Design review: a nanobody against the secretory immunoglobulin A-binding protein EsiB

Target, bacterial EsiB (possibly one domain of it): MQMPSDDSLARRIESLRFAAEDGHVESMFLLGTAYAQGKGVPRDDALAARWFHQAARKGHARARTSLAYLYSVGRGVRRDPVLAYVLLSQAVAEGDPLARDLIVRLRRCLTPQQLKEAEKRVAKQLAGTR
Starting binder, a nanobody numbered sequentially along its chain: QVQLVESGGGLVQAGDSLRLSCAASGRTSSTGTMAWFRQAPGKEREFVAAIISGFDLPYYADSVRGRFTISKDNAKNTVNLRMNSLKSEDTAIYYCAAAVFFYSGGLSSPENYDYWGQGTQVTVSS

The predicted pose of the binder on its target:
Amino acid sequence: MQMPSDDSLARRIESLRFAAEDGHVESMFLLGTAYAQGKGVPRDDALAARWFHQAARKGHARARTSLAYLYSVGRGVRRDPVLAYVLLSQAVAEGDPLARDLIVRLRRCLTPQQLKEAEKRVAKQLAGTR
Amino acid sequence: QVQLVESGGGLVQAGDSLRLSCAASGRTSSTGTMAWFRQAPGKEREFVAAIISGFDLPYYADSVRGRFTISKDNAKNTVNLRMNSLKSEDTAIYYCAAAVFFYSGGLSSPENYDYWGQGTQVTVSS
Repeated sequence: MQMPSDDSLARRIESLRFAAEDGHVESMFLLGTAYAQGKGVPRDDALAARWFHQAARKGHARARTSLAYLYSVGRGVRRDPVLAYVLLSQAVAEGDPLARDLIVRLRRCLTPQQLKEAEKRVAKQLAGTR
Repeated sequence: QVQLVESGGGLVQAGDSLRLSCAASGRTSSTGTMAWFRQAPGKEREFVAAIISGFDLPYYADSVRGRFTISKDNAKNTVNLRMNSLKSEDTAIYYCAAAVFFYSGGLSSPENYDYWGQGTQVTVSS
């Protein structure tokens, strides 16, 4: 709601960085978002992907959705829609409603071969752990 | 830096169709959501439609759902709004907008869009 000043935004980013490096999962996600937006820091999609990945490894569903988006469009990572589908499937299982909308659309953009590979990887993941 | 230029506005009669286009230039690979907003005289800018890039996932305001279609042409870096069954209430300046990344729960909020076009006038006479 509030539009923070540059100094306030910089302090918020530094606080997020400290907390994220200390393992706070929500701060990892918020820092990833800041890098993807270029708000309070120069935009850096590769760093965004790294922080989303760290948050996702700790079970953050929206971070997994955000990481999947970056893979689906090739921002900060090499485009990989099969991996994006697998990540979205995990985020759906973790309860992220945005992932439900996105996975329906992504499925329609996959080739039959890509969808087969994606569903095979999802099935293997469910049989193993996640 | 992204620059947005709208076209396709004009004067039409109620019931007509119209197609707006928004050409994006500059660092367009950095846009995650593109949207149309409109502003009628004396009213606040209101959300019309958005599309999440890469997924072509459209969202619509209730007032236009079923009548308007948003689509994106990735080859031309344009976003289009096809407006069918136009009503006098659709009279407004239509603005194209782009956000660098998508936000949960923020697609209809103008403050979440980083880039804006100059607008194109659509006038629907009865």

The site on EsiB was mostly helical. Its greasy and aromatic residues included F52, Y69, L70, L98, L102 and L106, and around them sat the positive residues K39, R43, R62, R75 and R105. In the starting pose, CDR2 of the binder lay along Y69, D101, L102 and R105, with I52, F55 and L57 supplying most of the nonpolar contact. CDR3 covered the other side: V100 met Q37 and R43, F101 sat among A36, F52, S66, Y69 and L70, and D114 formed a salt bridge with K39. CDR1 added hydrogen bonds from S30 to R43 and from the backbone of G32 to Y69.

Structures and outcomes alike were computed, by a model that judges predicted interfaces, and nothing here was measured. Each variant was compared with the baseline, the best design so far, and replaced it only if its predicted binding was better.

Introduced into this binder, F101L was predicted to be a neutral change for binding, so the baseline stayed. The binder's F101 had packed against the target's A36, F52, S66, Y69 and L70; L101 kept only A36, F52 and Y69. Elsewhere, I52 reached L102 and the backbone of S53 hydrogen-bonded to Y69, which may have offset the smaller side chain.

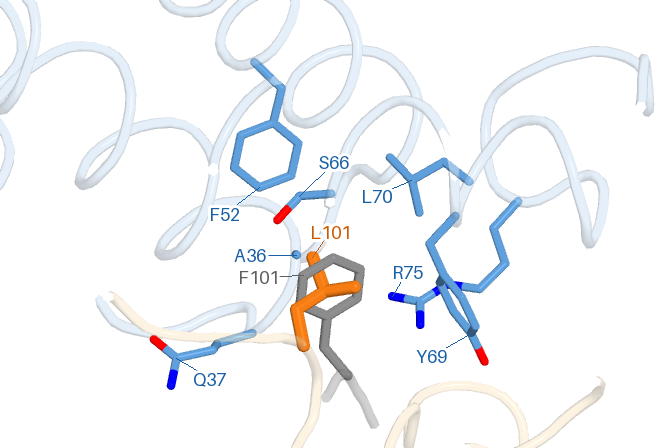
Close-up of F101L, with the old side chain gray, the new one orange and target residues including A36, F52, Y69 and L70 blue. These views use one predicted model apiece and draw its polar contacts as dashes; the discussion ignores those that don't recur across predictions.

Relative to the baseline, L57I was predicted to bind worse, and it was not kept. The binder's L57 had packed on the target's D101, L102 and R105, while the model found no settled placement for I57. The two side chains are equally greasy and similar in size, so the difference in branching is the likelier cause.

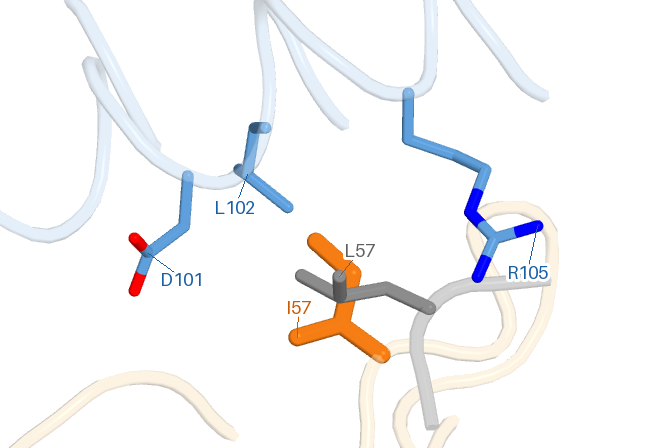
Close-up of L57I, with D101, L102 and R105 of the target.

The mutation was F55E, and its predicted effect on the binder's hold on the target was a much looser grip. The baseline was unchanged. F55 had been the broadest CDR2 contact, lying against the target's Y69, S72, L88, L102, R105 and L106. E55 had no reliable position there. A charged side chain probably suits this largely nonpolar surface badly, even with R105 nearby.

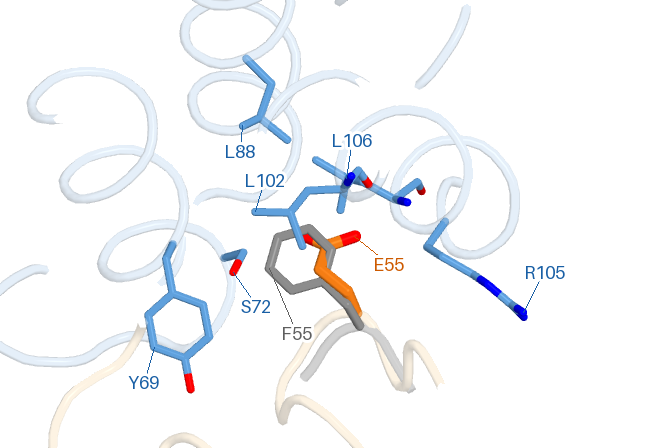
Close-up of F55E, the variant laid onto the earlier design's pose, with Y69, L102, R105 and L106 among the target residues drawn.

The short version for G32P with L57I: likely much worse binding, and the baseline held. G32 had offered a backbone hydrogen bond to the target's Y69, and L57 had packed on D101, L102 and R105. Neither replacement could be placed with assurance. L57I alone had already been predicted to be worse, so P32 may have added to the damage, though it was never tried by itself.

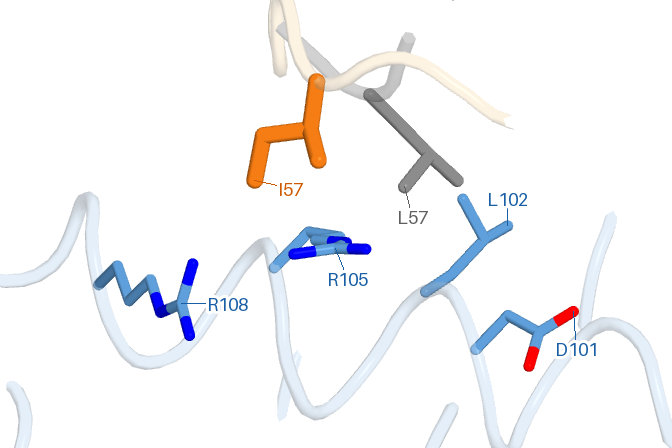
Close-up of L57I from the paired variant, with D101, L102, R105 and R108 of the target.

Carrying S30L and S53E, the binder was predicted to be severely impaired in binding, and the pair was dropped. S30 had hydrogen-bonded to the target's R43, an interaction a leucine side chain cannot replace. S53 had made no lasting contact. Both new residues were left without a dependable pose, and the pair cannot show which did more harm.

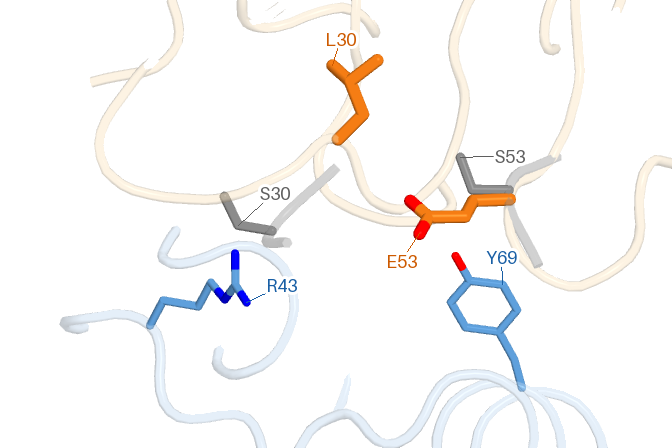
Close-up of S30L and S53E, the variant laid onto the earlier design's pose, with R43 and Y69 of the target.

If you made I52T in this binder, predicted binding to the target went down sharply, so I52 remained. It had packed on the target's Y69, and T52 had no well-defined place. Threonine is smaller and more polar, which probably weakened the greasy contact with that aromatic ring.

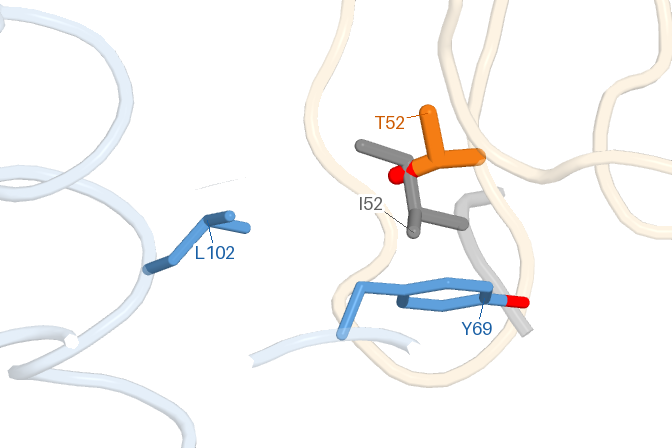
Close-up of I52T, with Y69 and L102 of the target.

Introduced into this binder, V100F was predicted to be a large improvement for binding, and it became the new baseline. V100 had packed on the target's Q37 and R43 and made a backbone hydrogen bond to R75. F100 kept all of that and added a backbone hydrogen bond to Q37. The backbones of S30 and S53 also gained hydrogen bonds, to R75 and Y69. The larger aromatic side chain probably covers this edge of the site better.

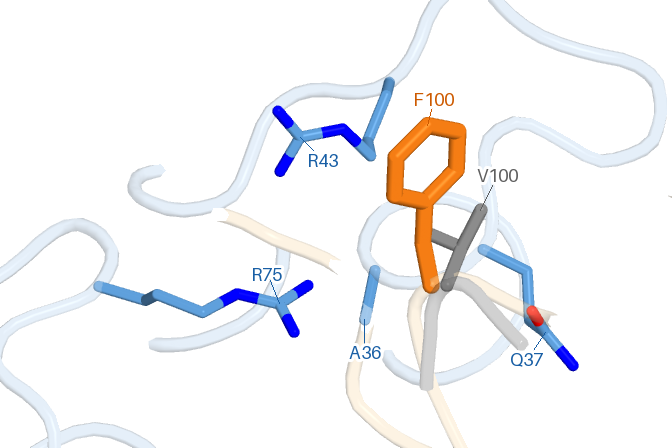
Close-up of V100F, with A36, Q37, R43 and R75 of the target.

Relative to that baseline, G54A with D114N was predicted to bind better, and both mutations were carried forward. A54 brushed the target's Y69 as well as V73, which G54 had only grazed. At 114, the salt bridge with K39 gave way to a side-chain hydrogen bond to the backbone of Q37. Y59 gained packing on D101, while the S53 backbone bond to Y69 and F55's contact with S72 were lost. The predicted gain belongs to the pair, since neither mutation was tested alone.

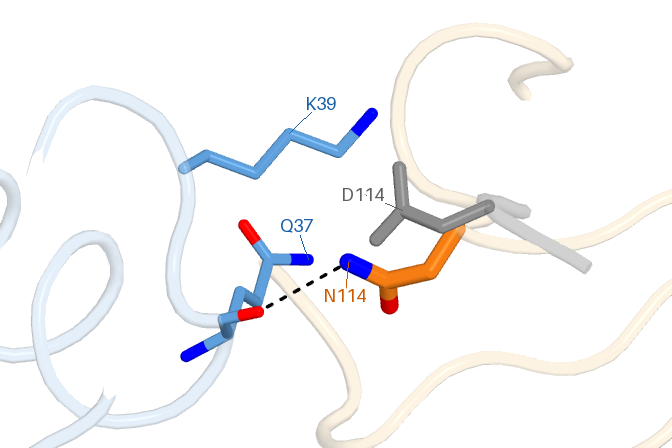
Close-up of D114N, with Q37 and K39 of the target.

The mutations were G32F and F101A, and their predicted effect on the binder's hold on the target was a much looser grip. The baseline was retained. F32 found no lasting partner on the target, and A101 merely brushed Q37 where F101 had packed on A36, F52, S66, Y69 and L70. The whole pose moved, and hydrogen bonds from E111 to K39 and N114 to Q37 disappeared. Loss of the large side chain at 101 may have contributed, but the two changes were not separated.

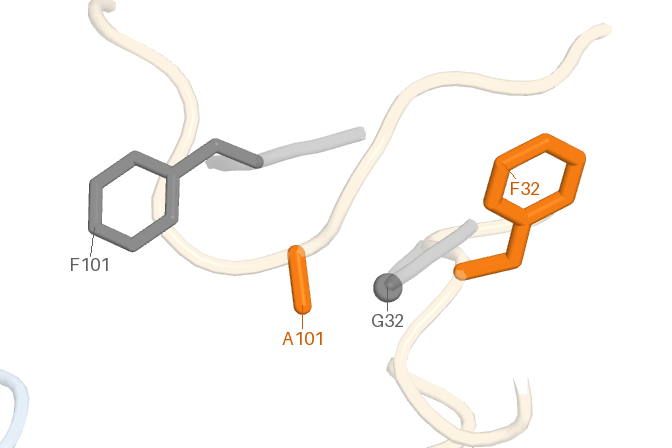
Close-up of F101A and G32F, the old binder laid onto the new pose, with no target residue close enough to be drawn.

The short version for F100R: likely no change in binding, and F100 stayed in the baseline. R100 still packed on the target's Q37 and kept the backbone hydrogen bond to R75. Its side chain hydrogen-bonded to the backbone of Q37, but the packing on R43 was gone. T31 gained contacts with Y69, V73 and R75. New polar contacts may have balanced the lost aromatic packing.

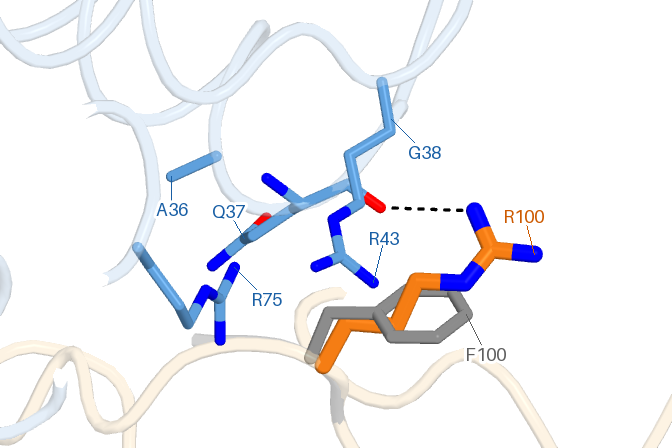
Close-up of F100R, with Q37, G38, R43 and R75 among the target residues drawn.

Carrying L57V, the binder was predicted to be impaired in binding, and L57 was kept. V57 still packed on the target's L102 and R105 but lost D101. A54 gained packing on Y69, without rescuing the result. The shorter side chain probably fills this spot less completely.

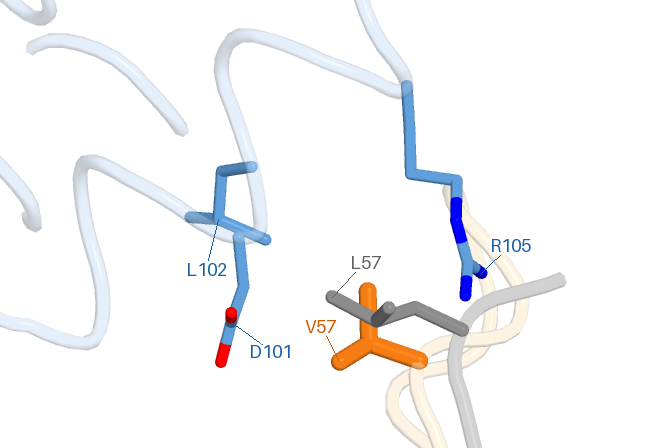
Close-up of L57V, with D101, L102 and R105 of the target.

If you made F101W and E111Q together in this binder, predicted binding to the target went down, and the baseline was unchanged. W101 kept every target contact of F101 and added Q37 and R75, so its own contacts do not explain the loss. Q111 lost the backbone hydrogen bond that E111 had made to K39. L57 also came away from L102, and Y59 from D101. The pair leaves the blame unassigned.

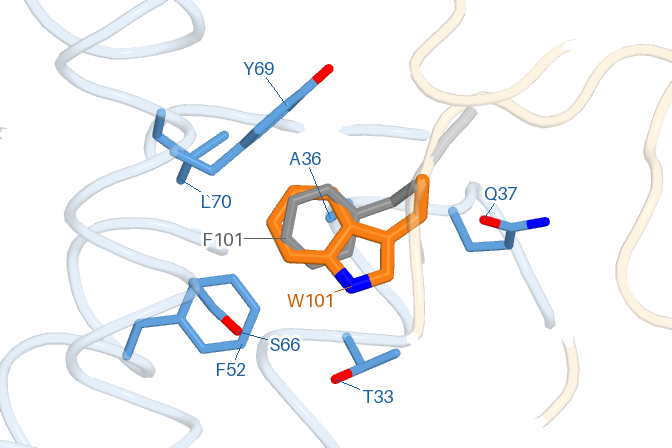
Close-up of F101W, with A36, Q37, F52, Y69 and L70 among the target residues drawn.

Introduced into this binder, S53L was predicted to be an improvement for binding, and it joined the baseline. Neither S53 nor L53 held a steady contact with the target. Instead, neighboring T31 gained backbone hydrogen bonds to Y69 and R75 and packed on V73, while Y59 lost its packing on D101. The benefit may be indirect, through CDR1, but the contacts do not show how.

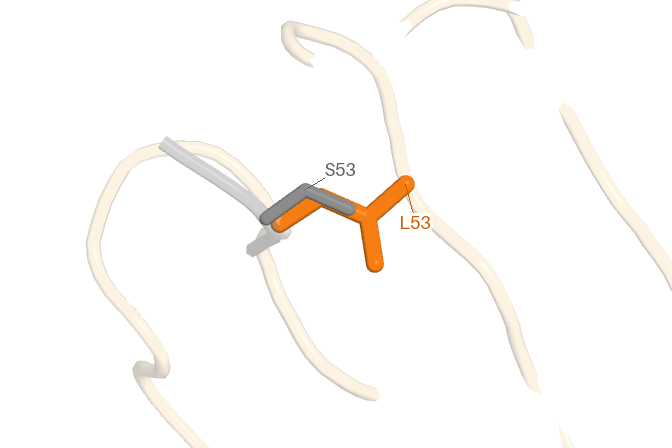
Close-up of S53L, with no target residue close enough to be drawn.

Relative to the updated baseline, F55W was predicted to bind worse, and it was not adopted. W55 kept the packing on the target's Y69, S72, L102, R105 and L106 and the backbone hydrogen bond to R105. It even gained a side-chain hydrogen bond to S72, but lost contact with C109. The extra bulk may fit less well here than phenylalanine.

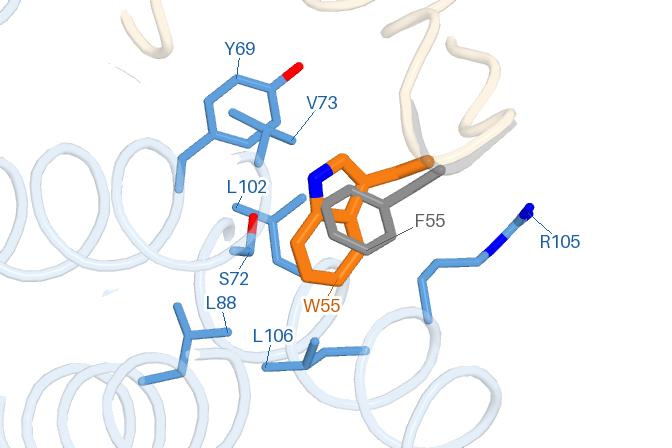
Close-up of F55W, with Y69, S72, L102, R105 and L106 among the target residues drawn.

The mutation was F102N, and its predicted effect on the binder's hold on the target was neither tighter nor looser. F102 remained in the baseline. It had packed on the target's S66, Y69 and L98, whereas N102 only skimmed Q37. T31 lost its new contacts, but S30 hydrogen-bonded to R43 and R75, and F101 reached T33. Those gains may have made up for the lost aromatic contact.

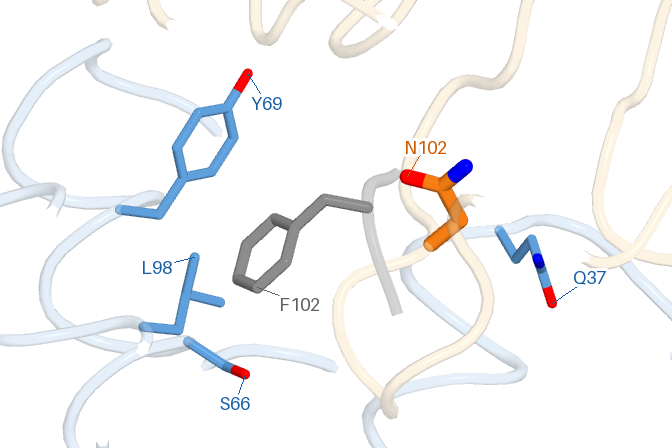
Close-up of F102N, with Q37, S66, Y69 and L98 of the target.

The short version for L57R: likely much worse binding, so L57 stayed. R57 packed on the same three target residues as L57 and formed a salt bridge with D101. It also placed a positive charge close to that of R105, and T31 lost its contacts with Y69, V73 and R75. Repulsion from R105 probably outweighed the attraction to D101.

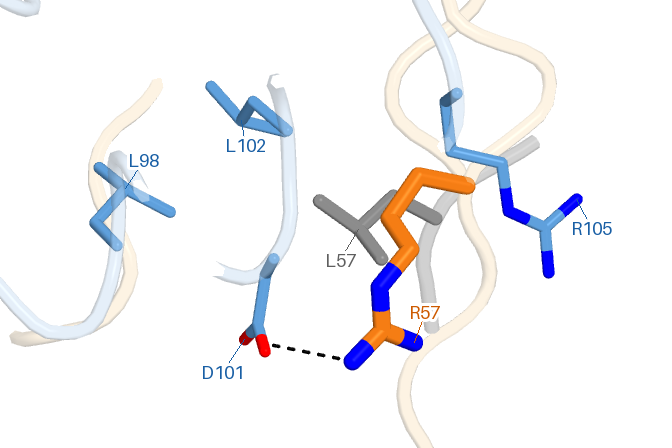
Close-up of L57R, with L98, D101, L102 and R105 of the target.

Carrying F100Y, the binder was predicted to be unchanged in binding, and the baseline kept F100. Y100 packed on the target's R43, regained contact with Q37 and held the backbone hydrogen bond to R75. The added hydroxyl made no hydrogen bond of its own in the model, consistent with a neutral result.

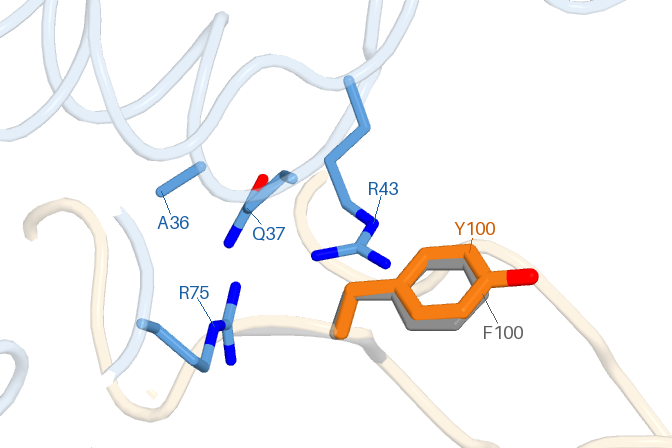
Close-up of F100Y, with A36, Q37, R43 and R75 of the target.

The best design overall was therefore the baseline carrying V100F, G54A, D114N and S53L, with predicted binding far better than that of the starting binder.

Final binder: QVQLVESGGGLVQAGDSLRLSCAASGRTSSTGTMAWFRQAPGKEREFVAAIILAFDLPYYADSVRGRFTISKDNAKNTVNLRMNSLKSEDTAIYYCAAAFFFYSGGLSSPENYNYWGQGTQVTVSS

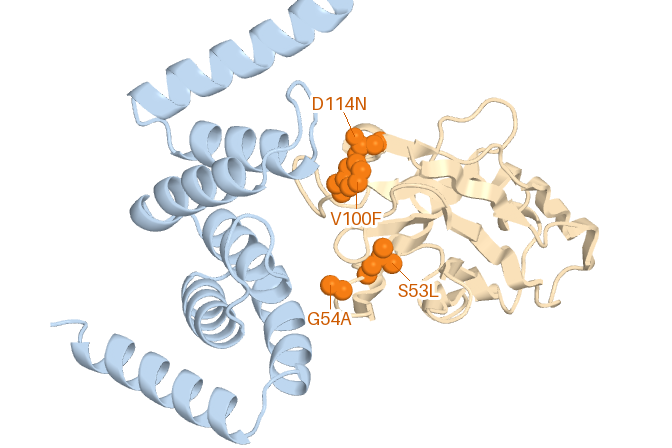
The whole final complex, with the target pale blue, the binder pale orange and the side chains that differ from the start shown as orange spheres.

For the next binder against this site, the predictions favor a nonpolar CDR2 core. Keep I52 against the target's Y69, since threonine was predicted to be much worse. Keep phenylalanine at 55, across Y69, L102, R105 and L106: glutamate was predicted to be much worse and tryptophan worse. Keep leucine at 57, beside D101, L102 and R105, because isoleucine, valine and arginine all fell short in the predictions.

In CDR3, position 100 favors a large side chain near Q37, R43 and R75. Phenylalanine clearly beat valine in the model, while arginine and tyrosine matched it. Position 101 should stay large and nonpolar within the pocket around A36, F52 and L70. Leucine was tolerated there, but alanine and tryptophan were tried only alongside other mutations. Position 102 looks more forgiving, since asparagine was predicted to be neutral.

S53L was predicted to help without touching the target itself, and G54A with D114N to help as a pair. Be wary of S30L with S53E, and of proline or phenylalanine at 32, though these were only seen in combinations. Above all, avoid putting charge into the greasy CDR2 contacts, and don't assume that an added contact, even a salt bridge, means better predicted binding.